# Side-chain swaps in a minibinder against TonB

An exposed β-strand poses a particular chemical problem: its backbone offers hydrogen bonds to almost any strand, so a binder must also fit the surrounding mixture of nonpolar, polar and charged side chains. Here the site belonged to the bacterial energy transducer TonB, and the binder was a 90-residue minibinder. Nothing was measured in the laboratory; all structures and effects on binding were computed.

Target sequence: MPPRSDASHLNNPAPAYPALSRRLSEQGQVLLNVYILANGAVGEINLRRSSGYPRLDEAAMAAVQRWRYLPARRGGEPIPFWYVQPIIFALNR

Starting binder: GDKAYVVSAQMNGPEDEESKEEFIEISSRIFRKLVSGSESAETLASLLKQSSKAVNEFNELYIDEDADEDDVEEAAEKVLRLKDKIVALL

A model of the two together, with the target as the first chain:
Amino acid sequence: MPPRSDASHLNNPAPAYPALSRRLSEQGQVLLNVYILANGAVGEINLRRSSGYPRLDEAAMAAVQRWRYLPARRGGEPIPFWYVQPIIFALNR
Amino acid sequence: GDKAYVVSAQMNGPEDEESKEEFIEISSRIFRKLVSGSESAETLASLLKQSSKAVNEFNELYIDEDADEDDVEEAAEKVLRLKDKIVALL
């Protein structure tokens, strides 16, 4: 069945905050280098900067792997492009 | 009274390292604001959720061959307005 018209299932959902990370008060910013293909799909991901916690880093990479982007364009034509994608895990006390 | 946020910062991908550094700094300021415990942290988190939804709506219109060009433009303007509101809190 095709997705319904609500945008939540077609979107780039943020990763869930890992439950163990919440219990251990792990937080930080993950910076990813994301190679966005001409069709908007993610081709490659590498870790530009760790949050300091591998669990958060892995959650961010897994989520972004499934994302879709609008591709960069040159002269009206879509082209592949390296993008920096921050993912923030924050706890407010 | 703990809240947990998972948010992405989004902007056009700049081509040079100076522009990428500015984007990364904006993302770092978002992180610091969200963990600060200030009243504006909840406002910022709400704006970030609205921004994510607005980006998704724009993307859906952008790829829709039947979408009205004025609707695409309006969706793009909403994304920019939300970005400006977010930056204003930082």
């Amino acid at each position: 069945m095709p997705p319904r018209s609500d945008a939540s299932h077609l979107n780039n959902p943020a990763p869930a905050y890992p439950a163990l990370s919440r219990r251990l008060s792990e937080q930080g910013q993950v910076l990813l280098n994301v190679y966005i293909l001409a069709n908007g799909a993610v081709g490659e991901i590498n870790l530009r900067r760790s949050s300091g916690y591998p669990r958060l880093d892995e959650a961010a990479m897994a989520a972004v792997q499934r994302w879709r982007y609008l591709p960069a364009r040159r002269g009206g034509e879509p082209i592949p492009f390296w993008y920096v994608q921050p993912i923030i895990f924050a706890l407010n006390r | 009274g703990d809240k947990a946020y998972v948010v992405s910062a989004q902007m056009n991908g700049p081509e040079d390292e100076e522009s990428k550094e500015e984007f990364i700094e904006i993302s770092s300021r978002i992180f610091r604001k969200l963990v600060s415990g200030s009243e504006s942290a909840e406002t910022l988190a709400s704006l970030l959720k609205q921004s994510s939804k607005a980006v998704n709506e724009f993307n859906e219109l952008y790829i829709d061959e039947d979408a009205d060009e004025d609707d695409v433009e309006e969706a793009a303007e909403k994304v920019l307005r939300l970005k400006d509101k977010i930056v204003a809190l930082l």

In the starting model, the binder's first strand paired with the target strand running through Ile88 and Ala90. Its first helix lay across the target's sheet, and its second helix reached target Leu70.

## The end of the first helix

For the G37L variant, binding to the target probably deteriorated. Binder Gly37, in a loop, had only grazed target Asn92, and leucine found no lasting partner. The binder shifted, and its Lys3 lost a backbone hydrogen bond to target Asn92. The loop may have needed a conformation that glycine adopts more easily.

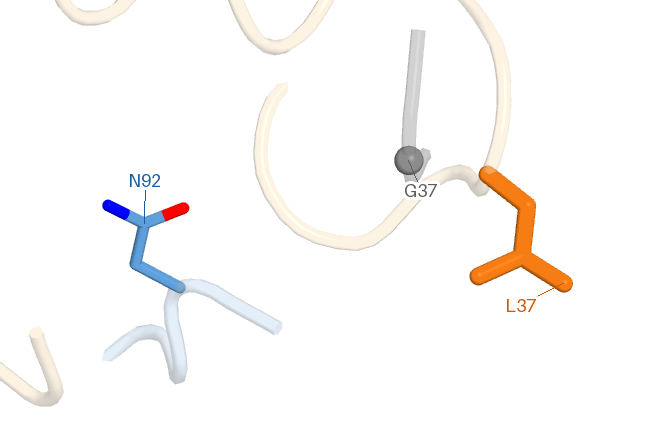
G37L beside target Asn92, with the old side chain in gray, the new one in orange and the target in blue. Here and below, any dashes link polar atoms that lie close in one sampled model; the text goes by what most predictions agree on, which may be fewer bonds.

When V35Y was modeled, the complex was destabilized. Binder Val35, on the first helix, had rested against target Gln27 and Ala90, whereas tyrosine kept only Gln27. The ring was probably too large to settle where the compact valine had sat.

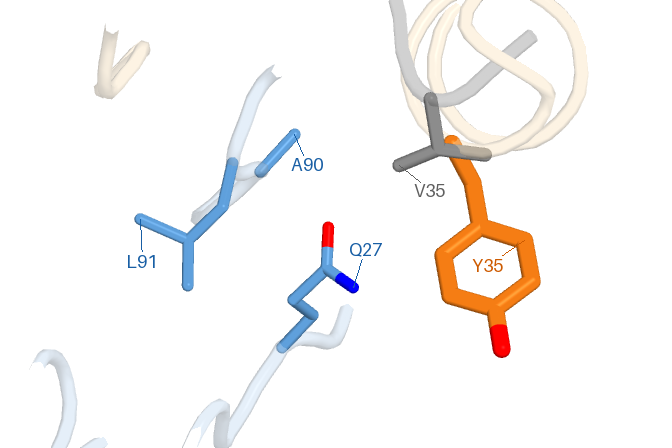
V35Y with target Gln27, Ala90 and Leu91.

## The paired strand and the helix face

Carrying S8A+K20Q, the predicted complex appeared more stable than the running best. On the binder strand, Ala8 lay against target Trp67 as serine had, plausibly suiting the ring better without a hydroxyl. On the first helix, Gln20 kept lysine's contact with target Val84 and added a hydrogen bond to the backbone of target Trp82, although binder Glu17 lost its salt bridge to target Arg48. Neither swap was tested alone, and both were carried forward.

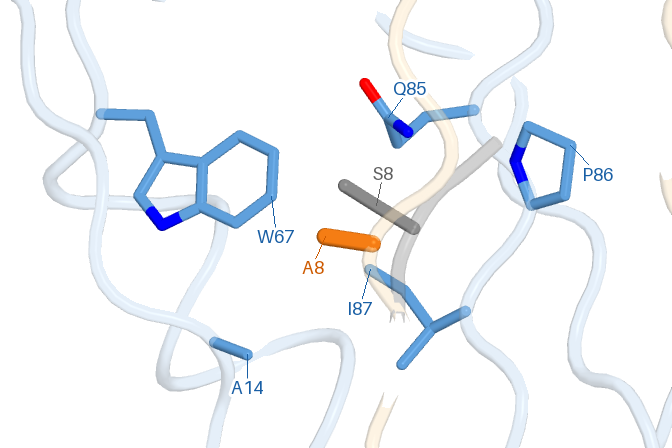
S8A with target Ala14, Trp67, Gln85, Pro86 and Ile87.

Under I24L, predicted binding was worse. Binder Ile24, on the first helix, had spanned target Leu31 and Val84, but leucine reached only Val84. Because the isomers are similar in size and hydrophobicity, the position of the branch probably mattered.

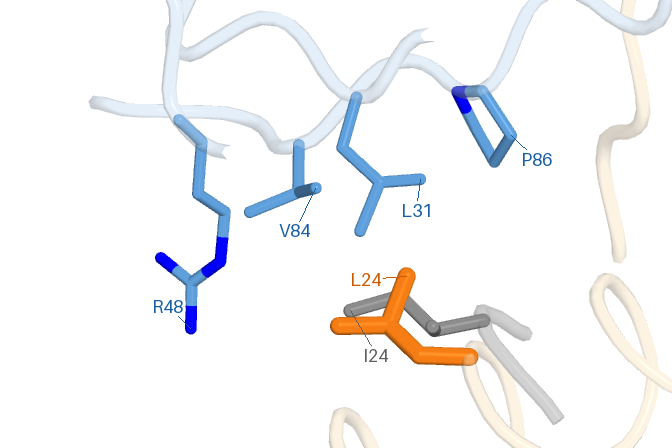
I24L with target Leu31, Arg48, Val84 and Pro86.

The computed verdict on S27E was that it destabilized binding. Binder Ser27, a helical turn further along, had hydrogen-bonded to target Gln29 and touched Pro86. Glutamate kept both partners, now bonding to Gln29 through backbone, but the backbone hydrogen bond between binder Ala9 and target Pro86 disappeared. A longer, charged side chain may have crowded the neighboring strand pair.

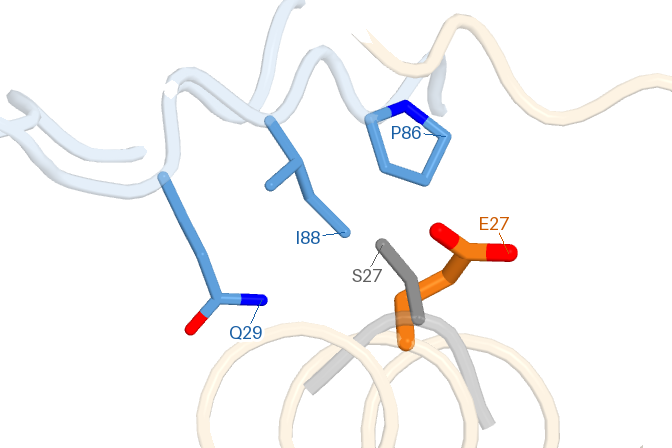
S27E with target Gln29, Pro86 and Ile88.

For the Y5V variant, binding was predicted to weaken. Tyr5 of the binder strand had paired with the backbone of target Ala90 and lain against Ala90 and Asn92. Valine merely brushed target Ile88, and binder Ala9 also lost its hold on target Pro86. Although valine generally favors strands, the tyrosine ring apparently helped keep this one seated.

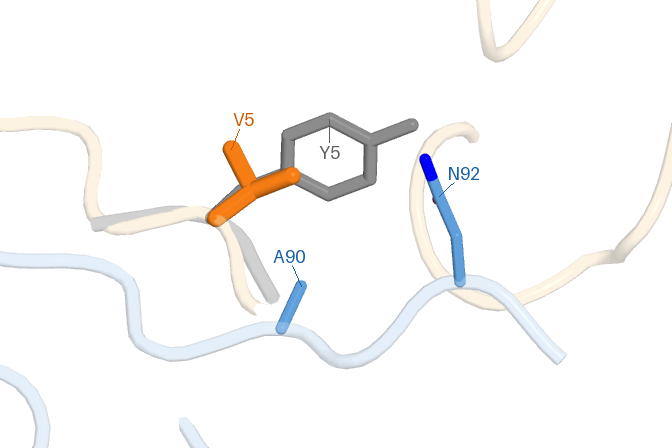
Y5V with target Ala90 and Asn92.

When V35I was modeled, the complex was essentially unaffected, and the swap was not kept. Isoleucine on the binder helix met target Gln27 and Ala90 just as valine had. Taken with the tyrosine result, this suggested that a branched aliphatic group suited the position and that extra bulk brought no benefit.

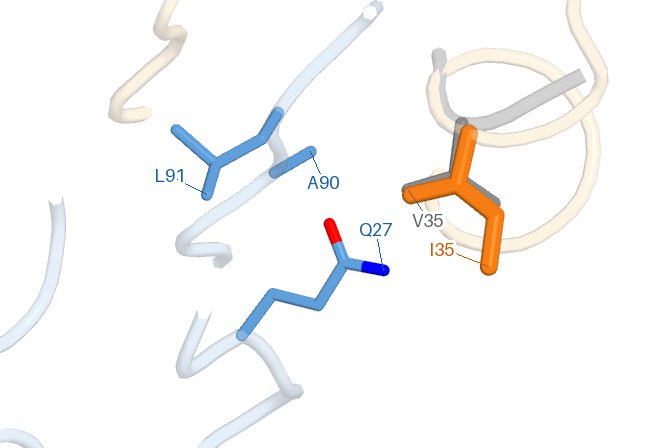
V35I with target Gln27, Ala90 and Leu91.

Carrying F23D+I24F, the modeled complex appeared far less stable than the running best. On the first helix, Asp23 gave up phenylalanine's contact with target Pro86 for a hydrogen bond to target Tyr83, while Phe24 retained target Leu31 but lost Val84. Placing a carboxylate in a nonpolar patch was probably costly, though its effect could not be separated from that of the new ring.

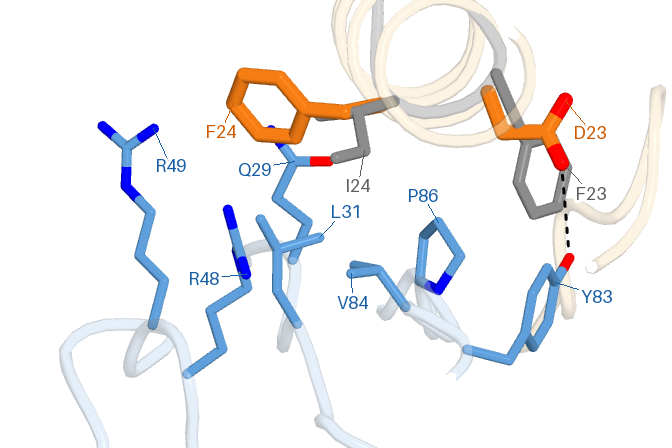
F23D+I24F with nearby target residues, including Leu31, Tyr83, Val84 and Pro86.

Under F31H, binding was expected to be worse. Phe31 of the binder helix had covered target Gln27, Gly28, Ile88 and Ala90. Histidine kept Gly28 and Ile88 and picked up Gln29, but left Gln27 and Ala90. The smaller, more polar ring was likely a poorer cover for this stretch of sheet.

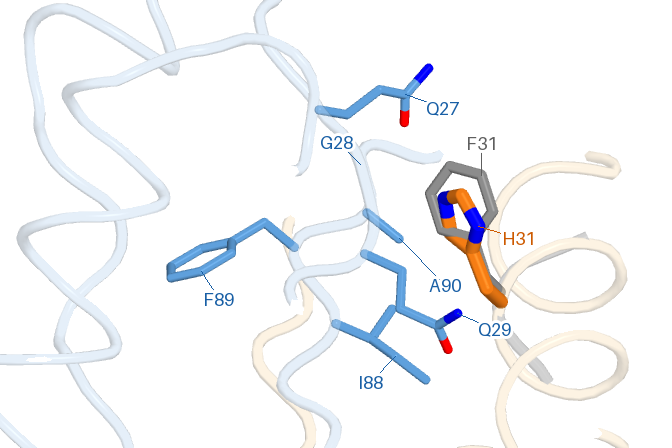
F31H with target Gln27, Gly28, Gln29, Ile88 and Ala90.

## The strand and its adjoining loop

The E15D variant was computed to be neutral for binding and was not kept. Binder Glu15, in the loop after the strand, had only skimmed target Phe81, and the shorter aspartate made no persistent contact. There was apparently little to lose.

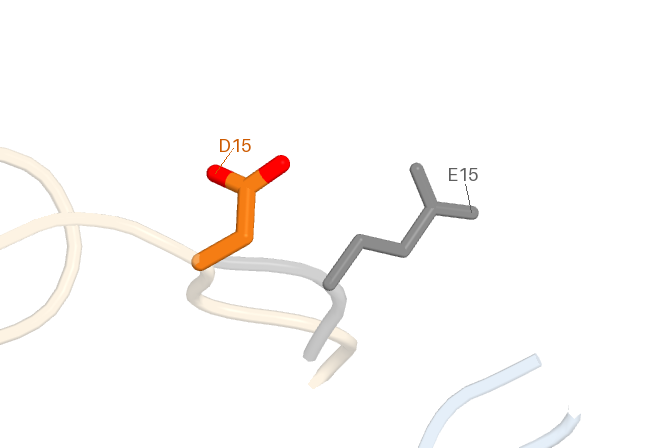
E15D, with the old binder laid onto the new pose and no target residue near enough to draw.

For the V6L+V35S variant, modeled binding deteriorated. Val6 of the binder strand had nestled among target Ala14, Pro15, Tyr17 and Phe89, of which leucine kept only Tyr17. On the helix, Ser35 scarcely reached target Gln27 and Ala90. The binder shifted and lost hydrogen bonds to target Gln85 and Asn92, at opposite ends of the strand pair. Poorer nonpolar packing at either position could have been responsible.

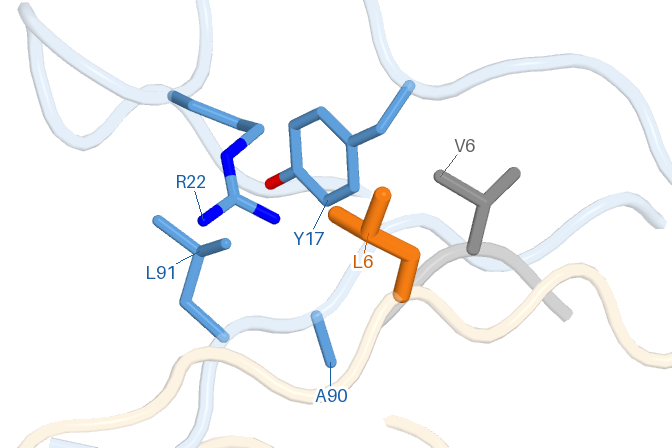
V6L with target Tyr17, Arg22, Ala90 and Leu91, the old binder laid onto the new pose.

When A9V was modeled, the complex was stabilized. Val9 of the binder strand preserved alanine's backbone hydrogen bonds to target Gln85 and Pro86, and extended its packing from Pro86 to Ile88. Elsewhere, binder Gln10 reached target Trp67 and binder Tyr62 reached target Leu70, while some other contacts lapsed. Valine probably filled spare nonpolar space while supporting the strand conformation. The swap joined S8A+K20Q in the running best.

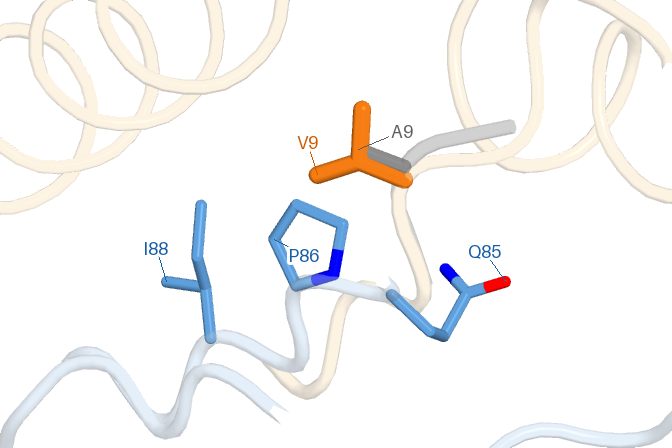
A9V with target Gln85, Pro86 and Ile88.

## The polar rim

Carrying A4E+I30V, the predicted complex appeared about as stable as the running best. Glu4 on the binder strand kept alanine's contacts with target Tyr17 and Arg22 and added a salt bridge to the arginine. Val30 on the first helix touched target Ile88, as isoleucine had. The swaps may have been individually neutral or may have offset each other, and neither was kept.

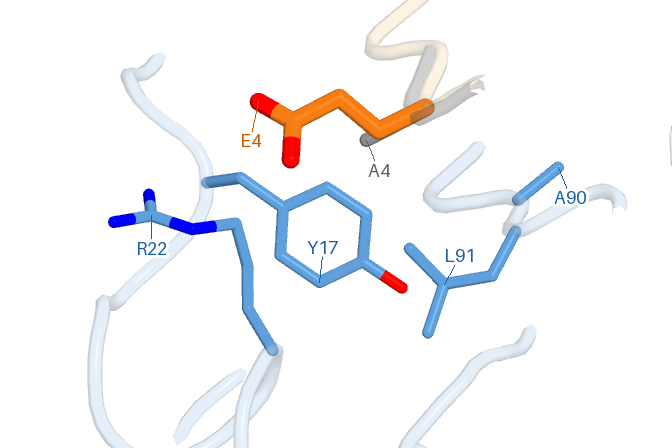
A4E with target Tyr17, Arg22, Ala90 and Leu91.

Under S28D, predicted binding was essentially unchanged, so serine stayed. Asp28 on the binder helix retained the hydrogen bond to target Gln29 and formed a salt bridge with target Arg49, while binder Gln20 lost its bond to target Trp82. The new ion pair may only have repaid that loss and the cost of stripping water from the charges.

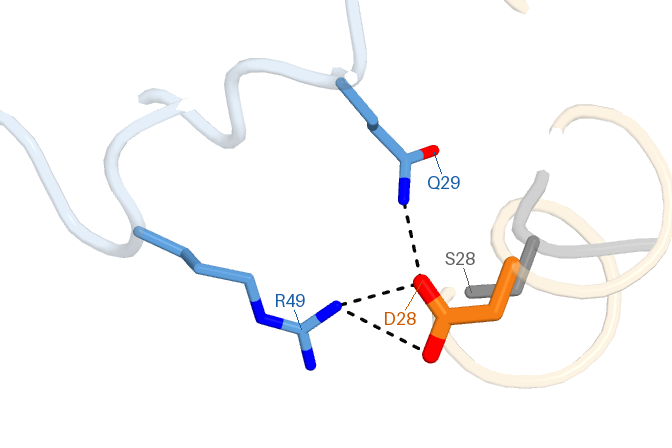
S28D with target Gln29 and Arg49.

The computed verdict on E15M was neutral. Binder Glu15 had no stable partner, whereas methionine reached from the loop to target Met1, Pro2, Ala72 and Phe81. The binder also shifted, giving up contacts with target Trp67, Trp82 and Asn11. Packing against a probably mobile chain end may have been worth little, and the swap was dropped.

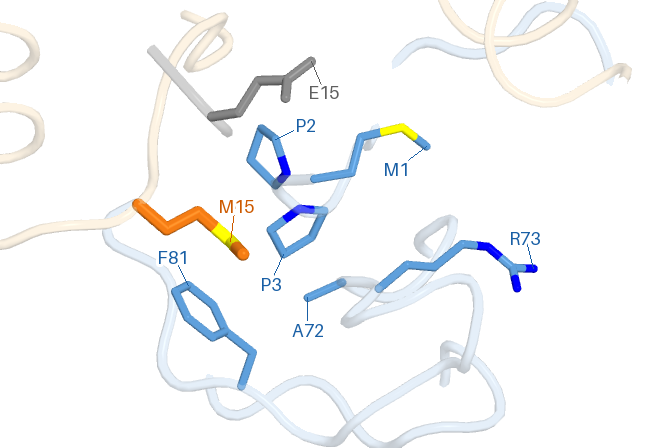
E15M with target residues including Met1, Pro2, Ala72 and Phe81, the old binder laid onto the new pose.

For the E15R variant, predicted binding persisted about unchanged, and glutamate was retained. Neither side chain engaged the target steadily. This binder loop position had now accepted acidic, nonpolar and basic replacements, which suggested that it contributed little to the interface.

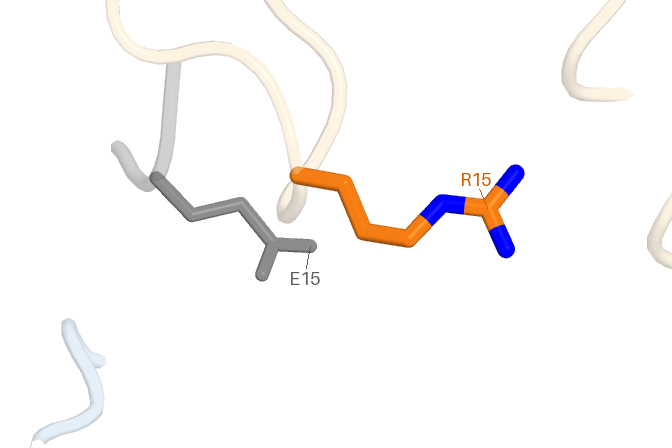
E15R, with the old binder laid onto the new pose and no target residue within drawing range.

## Contacts with the target's N-terminal loop

When V6I was modeled, the complex was destabilized. Ile6 on the binder strand kept valine's contacts with target Pro15, Tyr17 and Phe89 and added Ala16. Other contacts came and went, with binder Ala4 leaving target Arg22, and they did not clearly explain the result. The pocket may have been sized for valine, which would also fit the earlier variant containing V6L.

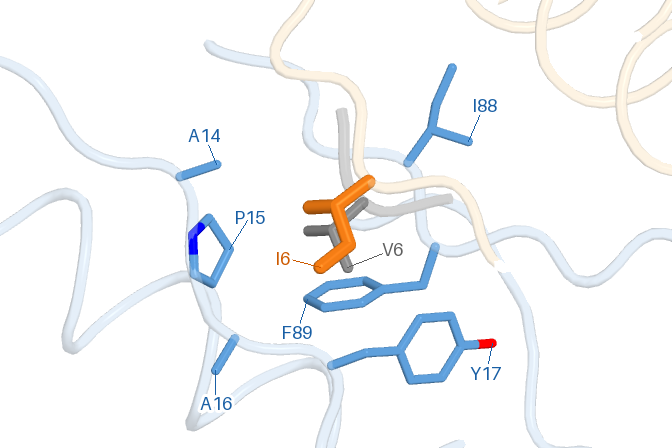
V6I with target Ala14, Pro15, Ala16, Tyr17 and Phe89.

Carrying E60N, the modeled complex appeared more stable than the running best. Binder Glu60, on the second helix, had leaned on target His9. Asparagine instead lay against target Leu10 and hydrogen-bonded to its backbone. A short neutral amide, able both to donate and to accept hydrogen bonds, probably suited this loop better than a carboxylate. The swap was kept.

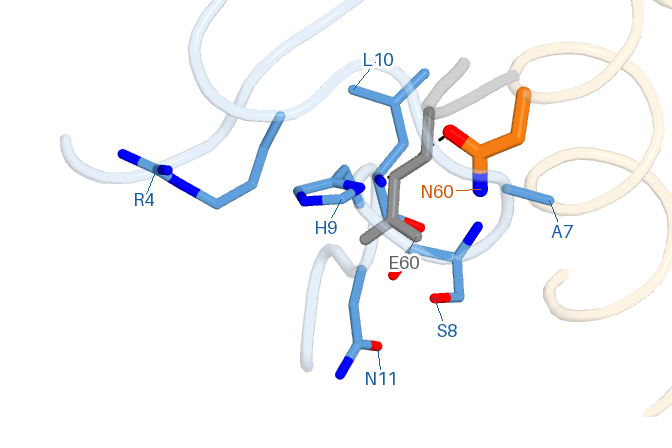
E60N with target residues including His9, Leu10 and Asn11.

## The interface as a whole

The best design overall carried S8A+A9V+K20Q+E60N and was predicted to bind far better than the starting design.

Final binder: GDKAYVVAVQMNGPEDEESQEEFIEISSRIFRKLVSGSESAETLASLLKQSSKAVNEFNNLYIDEDADEDDVEEAAEKVLRLKDKIVALL

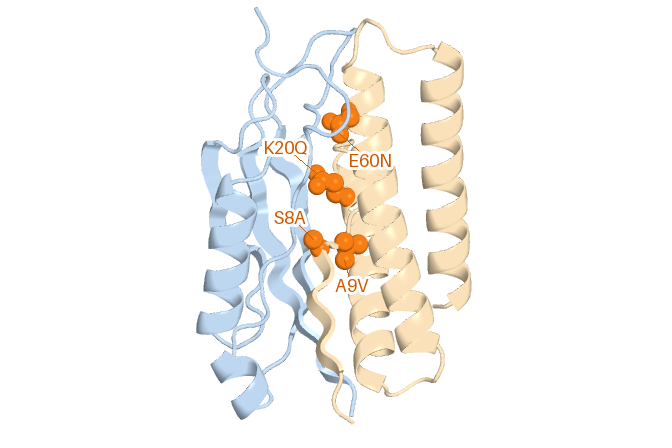
The final complex, with the target in pale blue, the binder in pale orange and side chains that differ from the start as orange spheres.

The predictions favored a binder strand whose backbone, at positions 3, 5, 7 and 9, paired with target Asn92, Ala90, Ile88 and Pro86. Along that strand they favored tyrosine at 5, valine at 6 against target Pro15, Tyr17 and Phe89, and valine at 9 against target Pro86 and Ile88.

On the first helix, the preferred face was largely nonpolar: isoleucine at 24 across target Leu31 and Val84, phenylalanine at 31 over target Gly28 and Ile88, and valine or isoleucine at 35. Phenylalanine at 23 probably belonged with them, though it was never replaced alone, and a small serine suited position 27. Neutral amides that reached target backbone were favored at binder positions 60 and 20, the latter tested only together with alanine at 8.

The predictions disfavored larger side chains at binder position 6, glutamate at 27, histidine at 31, tyrosine at 35 and leucine in place of the loop glycine at 37. Variants that added salt bridges at the rim or altered loop position 15 brought no predicted gain. In these models, TonB responded best to closely fitted nonpolar side chains and hydrogen bonds to its backbone.